# Fitting a nanobody to an acidic surface

How do we get a protein to hold on to a surface crowded with carboxylates? These groups are comfortable in water, and a binder that covers them must offer charges or hydrogen bonds in return. Our site, on the periplasmic mercury ion-binding protein from Pseudomonadota, poses this problem, with a phenylalanine lying among its aspartates and glutamates.

Here is the target: MKNLILIMSMFISFGVTAAEKTVTLDVPGMFCPTCPITVKKSLINVDGVKDVKVSLKDKTAIVTYEDEAADVEDLTFATENSGYPSTVRK

And here is the starting binder, a 117-residue nanobody: QVQLVESGGGLVQAGGSLRLSCAASGITFSNYRMAWYRQDPGKQRALVARISFRGSTKYDDSVKGRFTISRDNAKNTVHLQMNSLKPEDTAVYYCNAKSPVSKDDYWGQGTQVTVSS

A model of the two together, with the target as the first chain:
Amino acid sequence: MKNLILIMSMFISFGVTAAEKTVTLDVPGMFCPTCPITVKKSLINVDGVKDVKVSLKDKTAIVTYEDEAADVEDLTFATENSGYPSTVRK
Amino acid sequence: QVQLVESGGGLVQAGGSLRLSCAASGITFSNYRMAWYRQDPGKQRALVARISFRGSTKYDDSVKGRFTISRDNAKNTVHLQMNSLKPEDTAVYYCNAKSPVSKDDYWGQGTQVTVSS
Repeated sequence: MKNLILIMSMFISFGVTAAEKTVTLDVPGMFCPTCPITVKKSLINVDGVKDVKVSLKDKTAIVTYEDEAADVEDLTFATENSGYPSTVRK
Repeated sequence: QVQLVESGGGLVQAGGSLRLSCAASGITFSNYRMAWYRQDPGKQRALVARISFRGSTKYDDSVKGRFTISRDNAKNTVHLQMNSLKPEDTAVYYCNAKSPVSKDDYWGQGTQVTVSS
């Protein structure tokens, strides 16, 4: 009889998906063509931020971030500190 | 010079309570997100509780309902009220101050919490 050692140690980790969230910030103070550059830099510098899309036309920043690493209040604090107060759109 | 000084750790029986305190100096305290981390030997530090600039809180699932983080910006302190303690809560607990603007990331020296069965 052949000894078949079947190692069935597949830990199928249906792992907790990293909690990425997307939030839209209203940034009404963006009046200039270079304003979006400053807003984007302030947001991307926050630890846990993955992506930032800024619209001068809409006066918004759409931010994708890791919930475990950042809070929405980190984002609004960062834009306010750069001179562009923002609020969270629902 | 920035200092974070933890206190309130010690030995306690299971089911007991401790209150950890962290006193901050050398920073503008209200500009920092504050947190408590724990470290087990040979492991990376793990988040226990976090409190934002405006007081919003987040907890690790293992401590929800038992631990409460709070801050006092007038006294430059953050606290961790630890109730219904379990032997699994035994670790070194660290105070952390982090700024989303300056990238500052400050740590205390840690305080030992030991929960006996």

Numbering runs sequentially along each chain, without an antibody scheme. All structures and outcomes here come from computation, and none from experiment.

At the start, the binder's first recognition loop, CDR1, reaches the target's Ala69, Asp74 and Phe77. CDR2 lies along the target's acidic stretch from Asp67 to Asp74, while CDR3 spans from the target's Asn45 and Asp47 across to Phe77 and Asn81. Every change is in the binder, and each mutant is built from and compared with the best design so far, which we call the parent sequence.

## Mutant 1

We begin with Arg54 to Lys, Lys98 to Ser and Lys103 to His. Arg54, in CDR2, rests against the target's Glu73. Both CDR3 lysines form salt bridges with the target's Asp47, and Lys103 also hydrogen bonds to its Asn45 backbone.

In the model, these changes render the binder about as sticky as before, so we leave them behind. Lys54 still meets Glu73, Ser98 has no steady partner, and the binder's Pro100 loses some packing. His103 hydrogen bonds to both Asn45 and Asp47, which may offset the missing salt bridges.

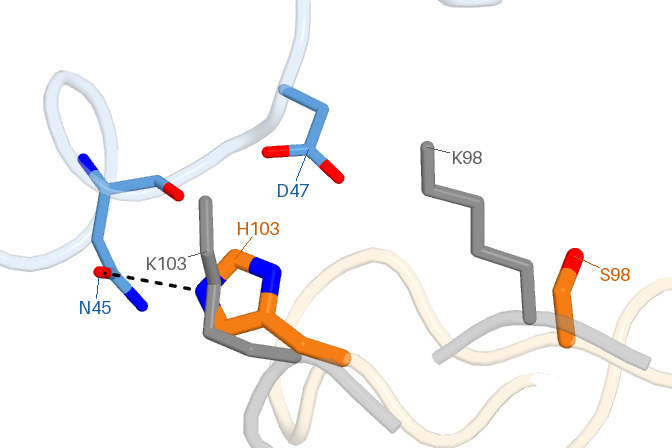
Lys103 to His and Lys98 to Ser, with old side chains in gray, new ones in orange, and the target's Asn45 and Asp47 in blue. Dashes in these pictures mark polar contacts in a single prediction; some don't hold up in repeat predictions, and the text doesn't count them.

## Mutant 2

Now take Arg54 to Tyr, Lys58 to Ile and Pro100 to His. On the target, Arg54 touches Glu73, Lys58 pairs with Asp67 and Asp71, and Pro100 nestles against Val46, Asp74 and Phe77.

Should these changes be made, recognition of the target is predicted to deteriorate. No reliable pose emerges. Lost charge pairing or crowding at position 100 could be responsible, but we cannot separate the changes.

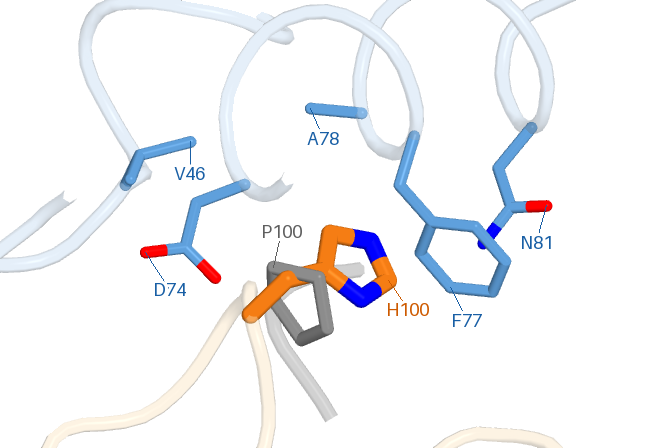
Pro100 to His, with the target's Val46, Asp74 and Phe77.

## Mutant 3

Ser99 to Asn alters a CDR3 residue that has no steady contact with the target.

Carrying this change, the binder is predicted to bind better than the parent sequence, so Asn99 goes forward. It only grazes the target's Phe77, and neighboring Pro100 loses touch with the target's Val46. Those contacts do not explain the gain, though an effect on loop shape is possible.

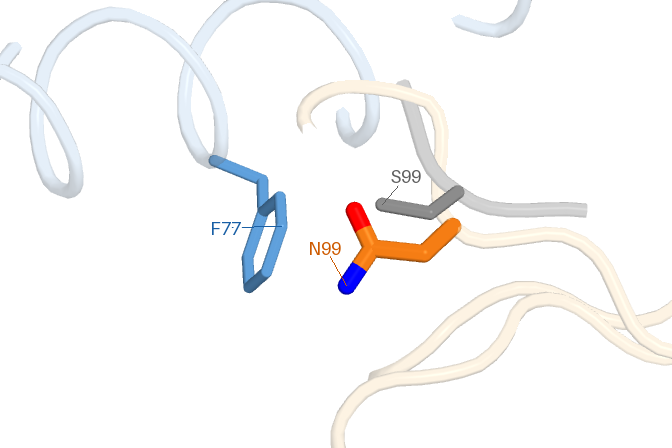
Ser99 to Asn, with the target's Phe77.

## Mutant 4

Next comes Lys103 to Thr. This lysine lies against the target's Asn45 and Asp47, bonding to the backbone of one and pairing with the charge of the other.

In the model, the change renders the binder far less sticky. Thr103 makes no lasting contact, and the binder's Val101 loses its backbone hydrogen bond to Asn45. Threonine is probably too short to reach partners that lysine and histidine both can.

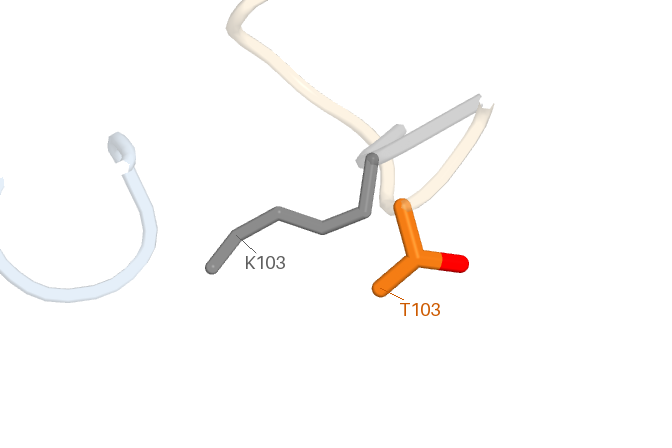
Lys103 to Thr, with the old binder laid onto the new pose and no target residue near enough to draw.

## Mutant 5

We return to the CDR3 residue that brushes the target's Phe77, with Asn99 to Arg.

Should we make this change, predicted recognition deteriorates sharply. The binder cannot be placed with confidence, so contacts offer no explanation. Perhaps the long arginine disturbs a loop that accommodates the smaller serine and asparagine.

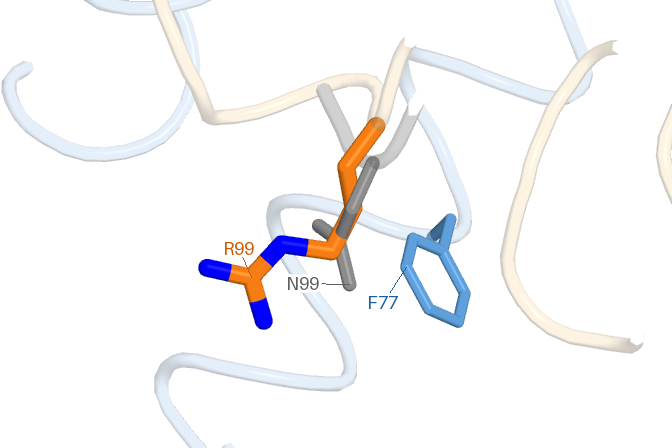
Asn99 to Arg, with the target's Phe77.

## Mutant 6

Ser30 to Arg falls in CDR1, where the serine has no regular partner on the target.

With this change, the binder is expected to bind much like the parent sequence, and we keep serine. Arg30 finds no partner either, suggesting that extra positive charge does little when it meets no carboxylate.

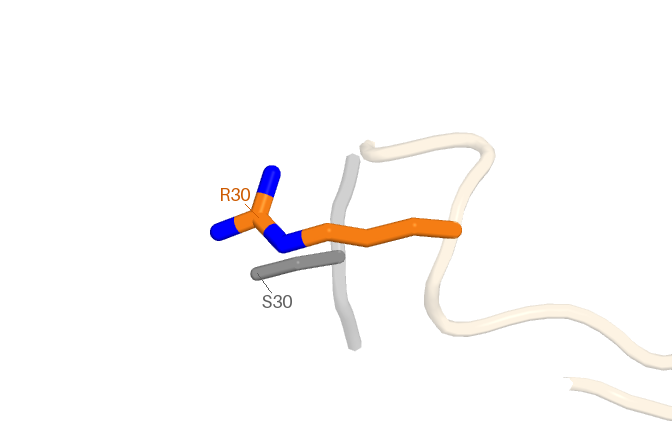
Ser30 to Arg, with no target residue close enough to show.

## Mutant 7

Consider Lys98 to Arg in CDR3, where the lysine forms a salt bridge with the target's Asp47.

The change leaves the modelled binder hardly more or less sticky, so lysine stays. Arg98 makes the same salt bridge, and either cation apparently serves.

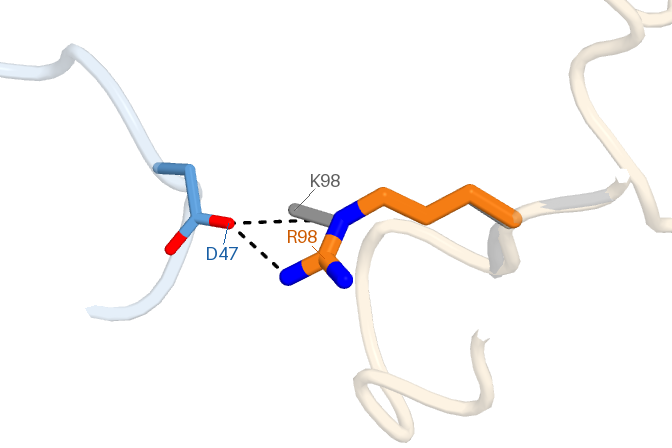
Lys98 to Arg, with the target's Asp47.

## Mutant 8

Here we have one change in each loop: Asn31 to Leu, Phe53 to Leu and Val101 to Ile. All three original residues touch the target's Phe77. Phe53 also meets its Glu73 and Asp74, and Val101 its Asn45, Ala78 and Asn81.

Should these changes be made, recognition is expected to deteriorate greatly. There is no dependable structure to inspect. Reshaping several neighbors of one ring may spoil the fit, although no single change can be blamed.

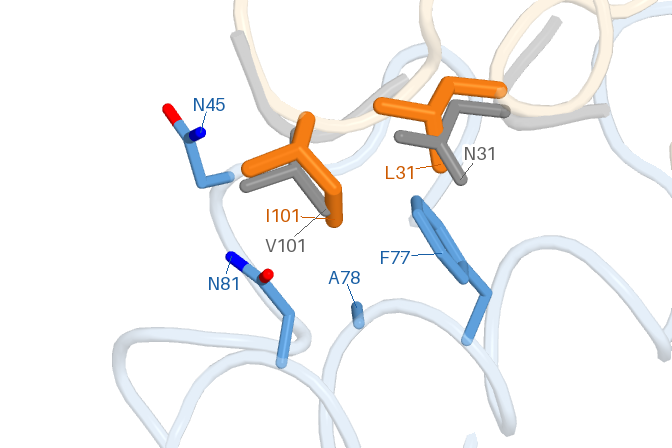
Val101 to Ile and Asn31 to Leu, with the target's Asn45, Phe77, Ala78 and Asn81.

## Mutant 9

This mutant combines Phe53 to Ile, Pro100 to Phe and Lys103 to Gly. Phe53 and Pro100 both lean on the target's Asp74 and Phe77, while Lys103 holds its Asn45 and Asp47.

Carrying these changes, the binder is predicted to bind far worse than the parent sequence. Its position on the target is unresolved. Losing the lysine may be enough, as the threonine mutant suggests, but the other changes could contribute.

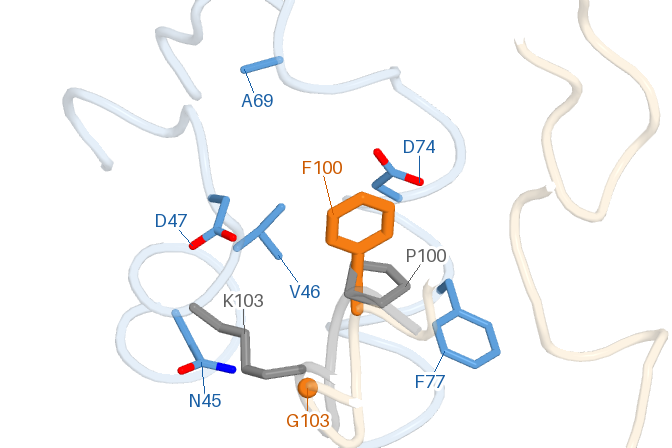
Pro100 to Phe and Lys103 to Gly, laid onto the earlier design's pose, with the target's Asn45, Asp47, Asp74 and Phe77.

## Mutant 10

Now we have Ser52 to Gly, Phe53 to Pro and Ser102 to Thr. In CDR2, Ser52 hydrogen bonds to the target's Glu73, and Phe53 covers its Glu73, Asp74 and Phe77. Ser102, in CDR3, has no steady contact.

In the model, these changes render the binder stickier, and all three join the parent sequence. Gly52 only skims Glu73, Pro53 sits against Glu73 and Phe77, and Thr102 remains unengaged. The binder's Arg54 and Ser56 gain backbone hydrogen bonds to Glu73, and Arg54 reaches Phe77, although Val101 leaves the target's Ala78. Flexible glycine beside constrained proline may reshape CDR2 so that its backbone faces the glutamate, but the credit belongs to the set.

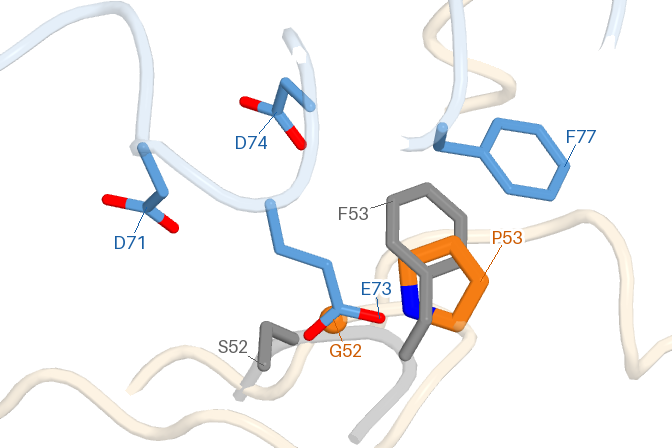
Phe53 to Pro and Ser52 to Gly, with the target's Asp71, Glu73, Asp74 and Phe77.

## Mutant 11

Arg50 to Ala concerns a CDR2 arginine that pairs with the target's Asp71 and hydrogen bonds to its Glu68 backbone.

Should this change be made, computed recognition falls steeply. No convincing pose remains, plausibly because a methyl group supplies neither the charge nor the hydrogen bond donors that suit this acidic loop.

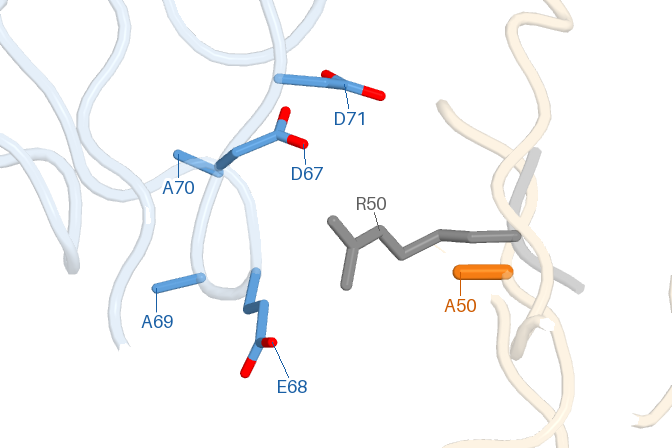
Arg50 to Ala, with the target's loop from Asp67 to Asp71.

## Mutant 12

Staying in CDR2, we take Ser56 to Arg. The serine bonds to the target's Glu73 through both its hydroxyl and its backbone.

Carrying arginine, the binder is predicted to bind far worse than the parent sequence. Yet Arg56 keeps the backbone bond, pairs with the target's Asp71 and lies along its Val72 and Glu73. The hydroxyl bond is gone, and the binder's Arg54 slips off the target's Phe77. Those losses may outweigh the new salt bridge, though they hardly explain so large a drop.

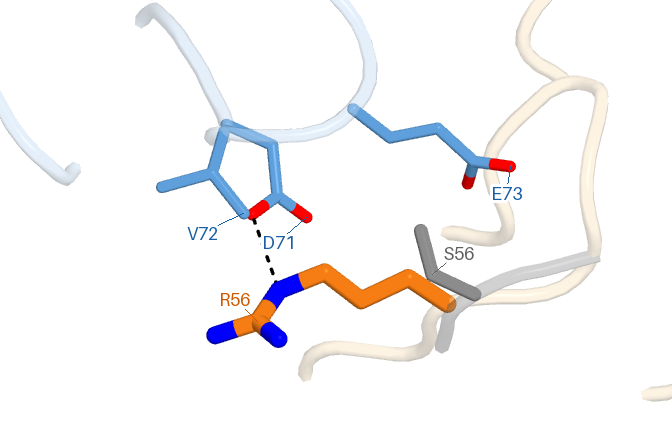
Ser56 to Arg, with the target's Asp71, Val72 and Glu73.

## Mutant 13

Over in CDR1 we have Arg33 to Met. The arginine forms a salt bridge with the target's Asp74 and a hydrogen bond to its Ala69 backbone.

This change renders the modelled binder much less sticky. Its placement is uncertain. Methionine retains much of arginine's length, so the charged, hydrogen bonding tip is probably what matters.

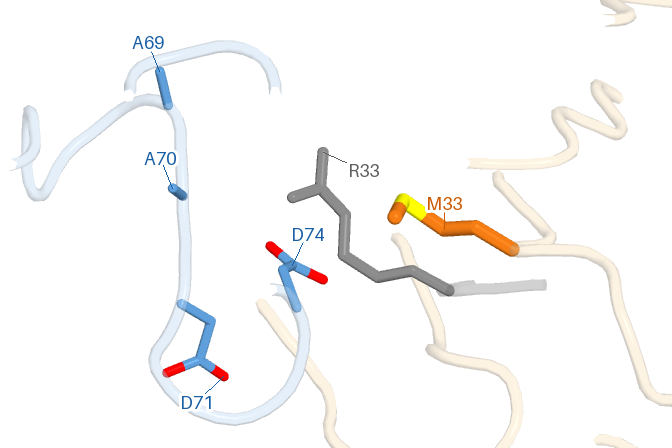
Arg33 to Met, with the target's Ala69, Asp71 and Asp74.

## Mutant 14

Take Asn31 to Asp, Arg50 to Lys and Pro53 to Gly together. On the target, Asn31 touches Phe77, Arg50 holds Glu68 and Asp71, and Pro53 meets Glu73 and Phe77.

Should all three be made, recognition is predicted to deteriorate severely. We get no trustworthy complex. Aspartate might be repelled by the acidic surface, lysine might miss arginine's bonding geometry, or glycine might slacken the loop.

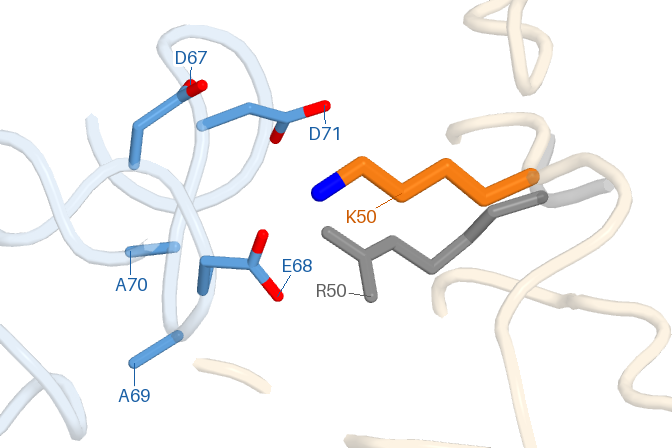
Arg50 to Lys, with the target's loop from Asp67 to Asp71.

## Mutant 15

Asn31 to Asp now comes with Lys98 to Arg and Val101 to Ala. On the target, Asn31 meets Phe77, Lys98 pairs with Asp47, and Val101 touches Phe77 and Asn81 while its backbone bonds to Asn45.

So changed, the binder is expected to bind far worse than the parent sequence, and it settles into no clear pose. Arg98 alone makes little difference in an earlier parent, so suspicion falls on the added negative charge, the smaller side chain at 101, or both.

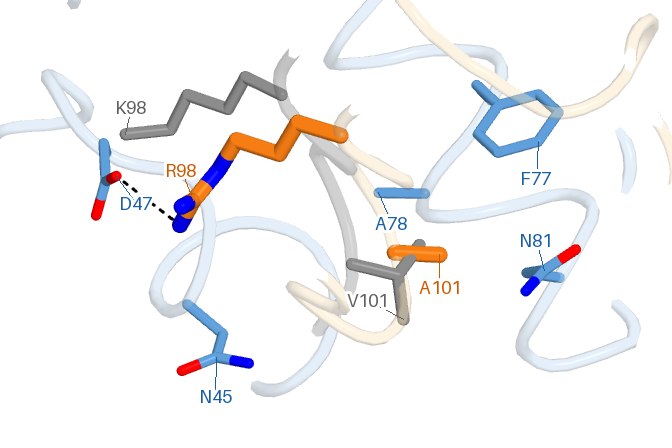
Val101 to Ala and Lys98 to Arg, with the target's Asn45, Asp47, Phe77 and Asn81.

## Mutant 16

Lys103 to Tyr puts an aromatic ring where lysine engages the target's Asn45 and Asp47.

In the model, this renders the binder far less sticky. Without a credible pose, we can only infer that the bulky, neutral tyrosine cannot reproduce the polar contacts of lysine or the smaller histidine.

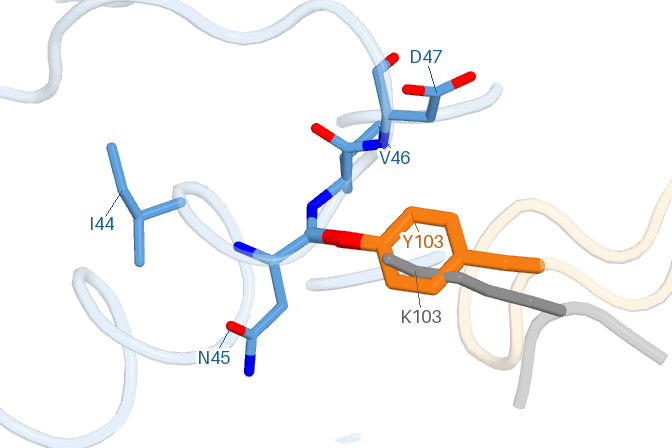
Lys103 to Tyr, with the target's Ile44 through Asp47.

## Mutant 17

Next are Gly55 to Ser, Pro100 to Leu and Lys103 to Ala. Gly55, in CDR2, just brushes the target's Glu73. Pro100 rests on its Asp74 and Phe77, and Lys103 bonds to its Asn45 and Asp47.

Should we make these changes, predicted recognition deteriorates greatly, and the arrangement of the complex is left in doubt. Another short side chain at 103 is a likely contributor, though the other changes are not cleared.

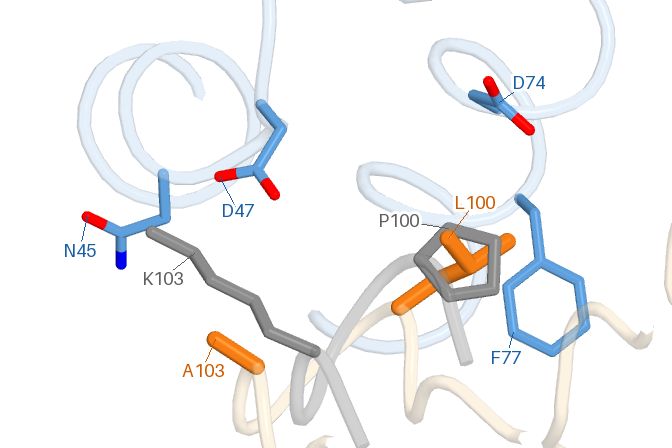
Pro100 to Leu and Lys103 to Ala, with the target's Asn45, Asp47, Asp74 and Phe77.

## Mutant 18

Pro53 to Leu replaces the CDR2 ring that lies against the target's Glu73 and Phe77.

Carrying leucine, the binder is predicted to bind about like the parent sequence, and proline stays. Leu53 touches Phe77 and bonds to Glu73 through its backbone. Elsewhere on the target, Ala78 regains the binder's Val101, while Phe77 loses the binder's Arg54 and the Asp67 backbone loses its bond to the binder's Lys58. These shifts appear to balance, so proline itself seems dispensable.

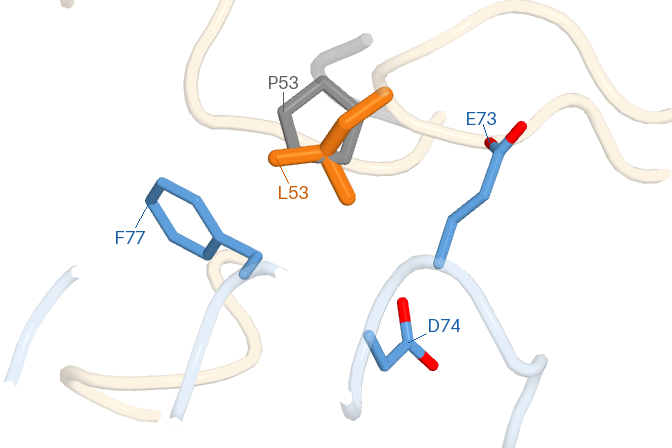
Pro53 to Leu, with the target's Glu73, Asp74 and Phe77.

## Mutant 19

Asn31 to Phe exchanges the CDR1 amide resting on the target's Phe77 for an aromatic ring.

This change renders the modelled binder much less sticky. Phe31 still lies against Phe77, so the contacts do not explain the result. The larger ring may simply fit less comfortably.

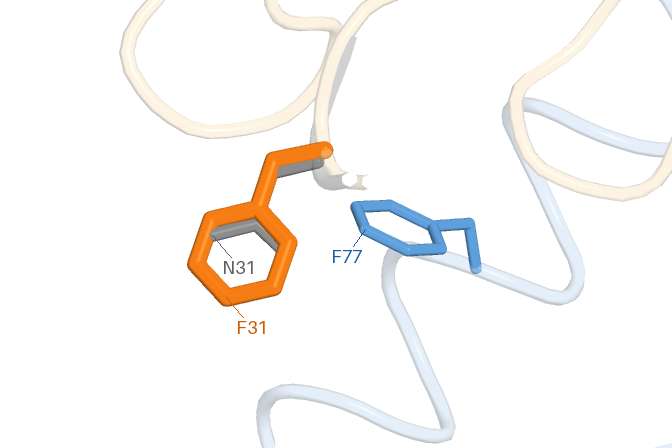
Asn31 to Phe, with the target's Phe77.

## What this target wants

The best design overall carries Ser52 to Gly, Phe53 to Pro, Ser99 to Asn and Ser102 to Thr. It is predicted to bind far better than the starting nanobody, with moderate confidence in the modelled interface.

Its sequence is: QVQLVESGGGLVQAGGSLRLSCAASGITFSNYRMAWYRQDPGKQRALVARIGPRGSTKYDDSVKGRFTISRDNAKNTVHLQMNSLKPEDTAVYYCNAKNPVTKDDYWGQGTQVTVSS

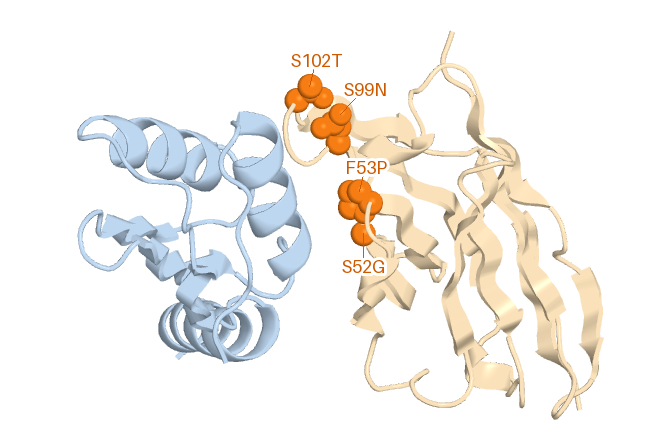
The whole final complex, with the target in pale blue, the binder in pale orange and the side chains that differ from the start as orange spheres.

The predictions favor positive charges placed against particular carboxylates. The binder's Arg33 meets the target's Asp74, Arg50 meets its Asp71, and Lys103 meets its Asp47 and Asn45. Each of these positions has a single change with a large predicted cost. Histidine appears workable at 103, in one combination that preserves polar contacts. The binder's Arg54, Lys58 and Lys98 add salt bridges to the target's Glu80, Asp67 and Asp47, respectively, with position 98 looking forgiving.

At the target's Glu73, the predictions favor hydrogen bonds from the CDR2 backbone and the small Ser56, in a loop with Gly52 and either proline or leucine at 53. Around the target's Phe77, they favor the binder's compact Asn31, Pro100 and Val101, with Asn99 alongside, although Pro100 and Val101 are only ever changed in combinations.

They argue against uncharged replacements for the binder's Arg33 and Arg50, short side chains or tyrosine at 103, phenylalanine at 31, and arginine at 56 or 99. Even on so acidic a surface, adding positive charge is not enough to improve predicted binding: the charge apparently has to reach a partner without disturbing the fit around it.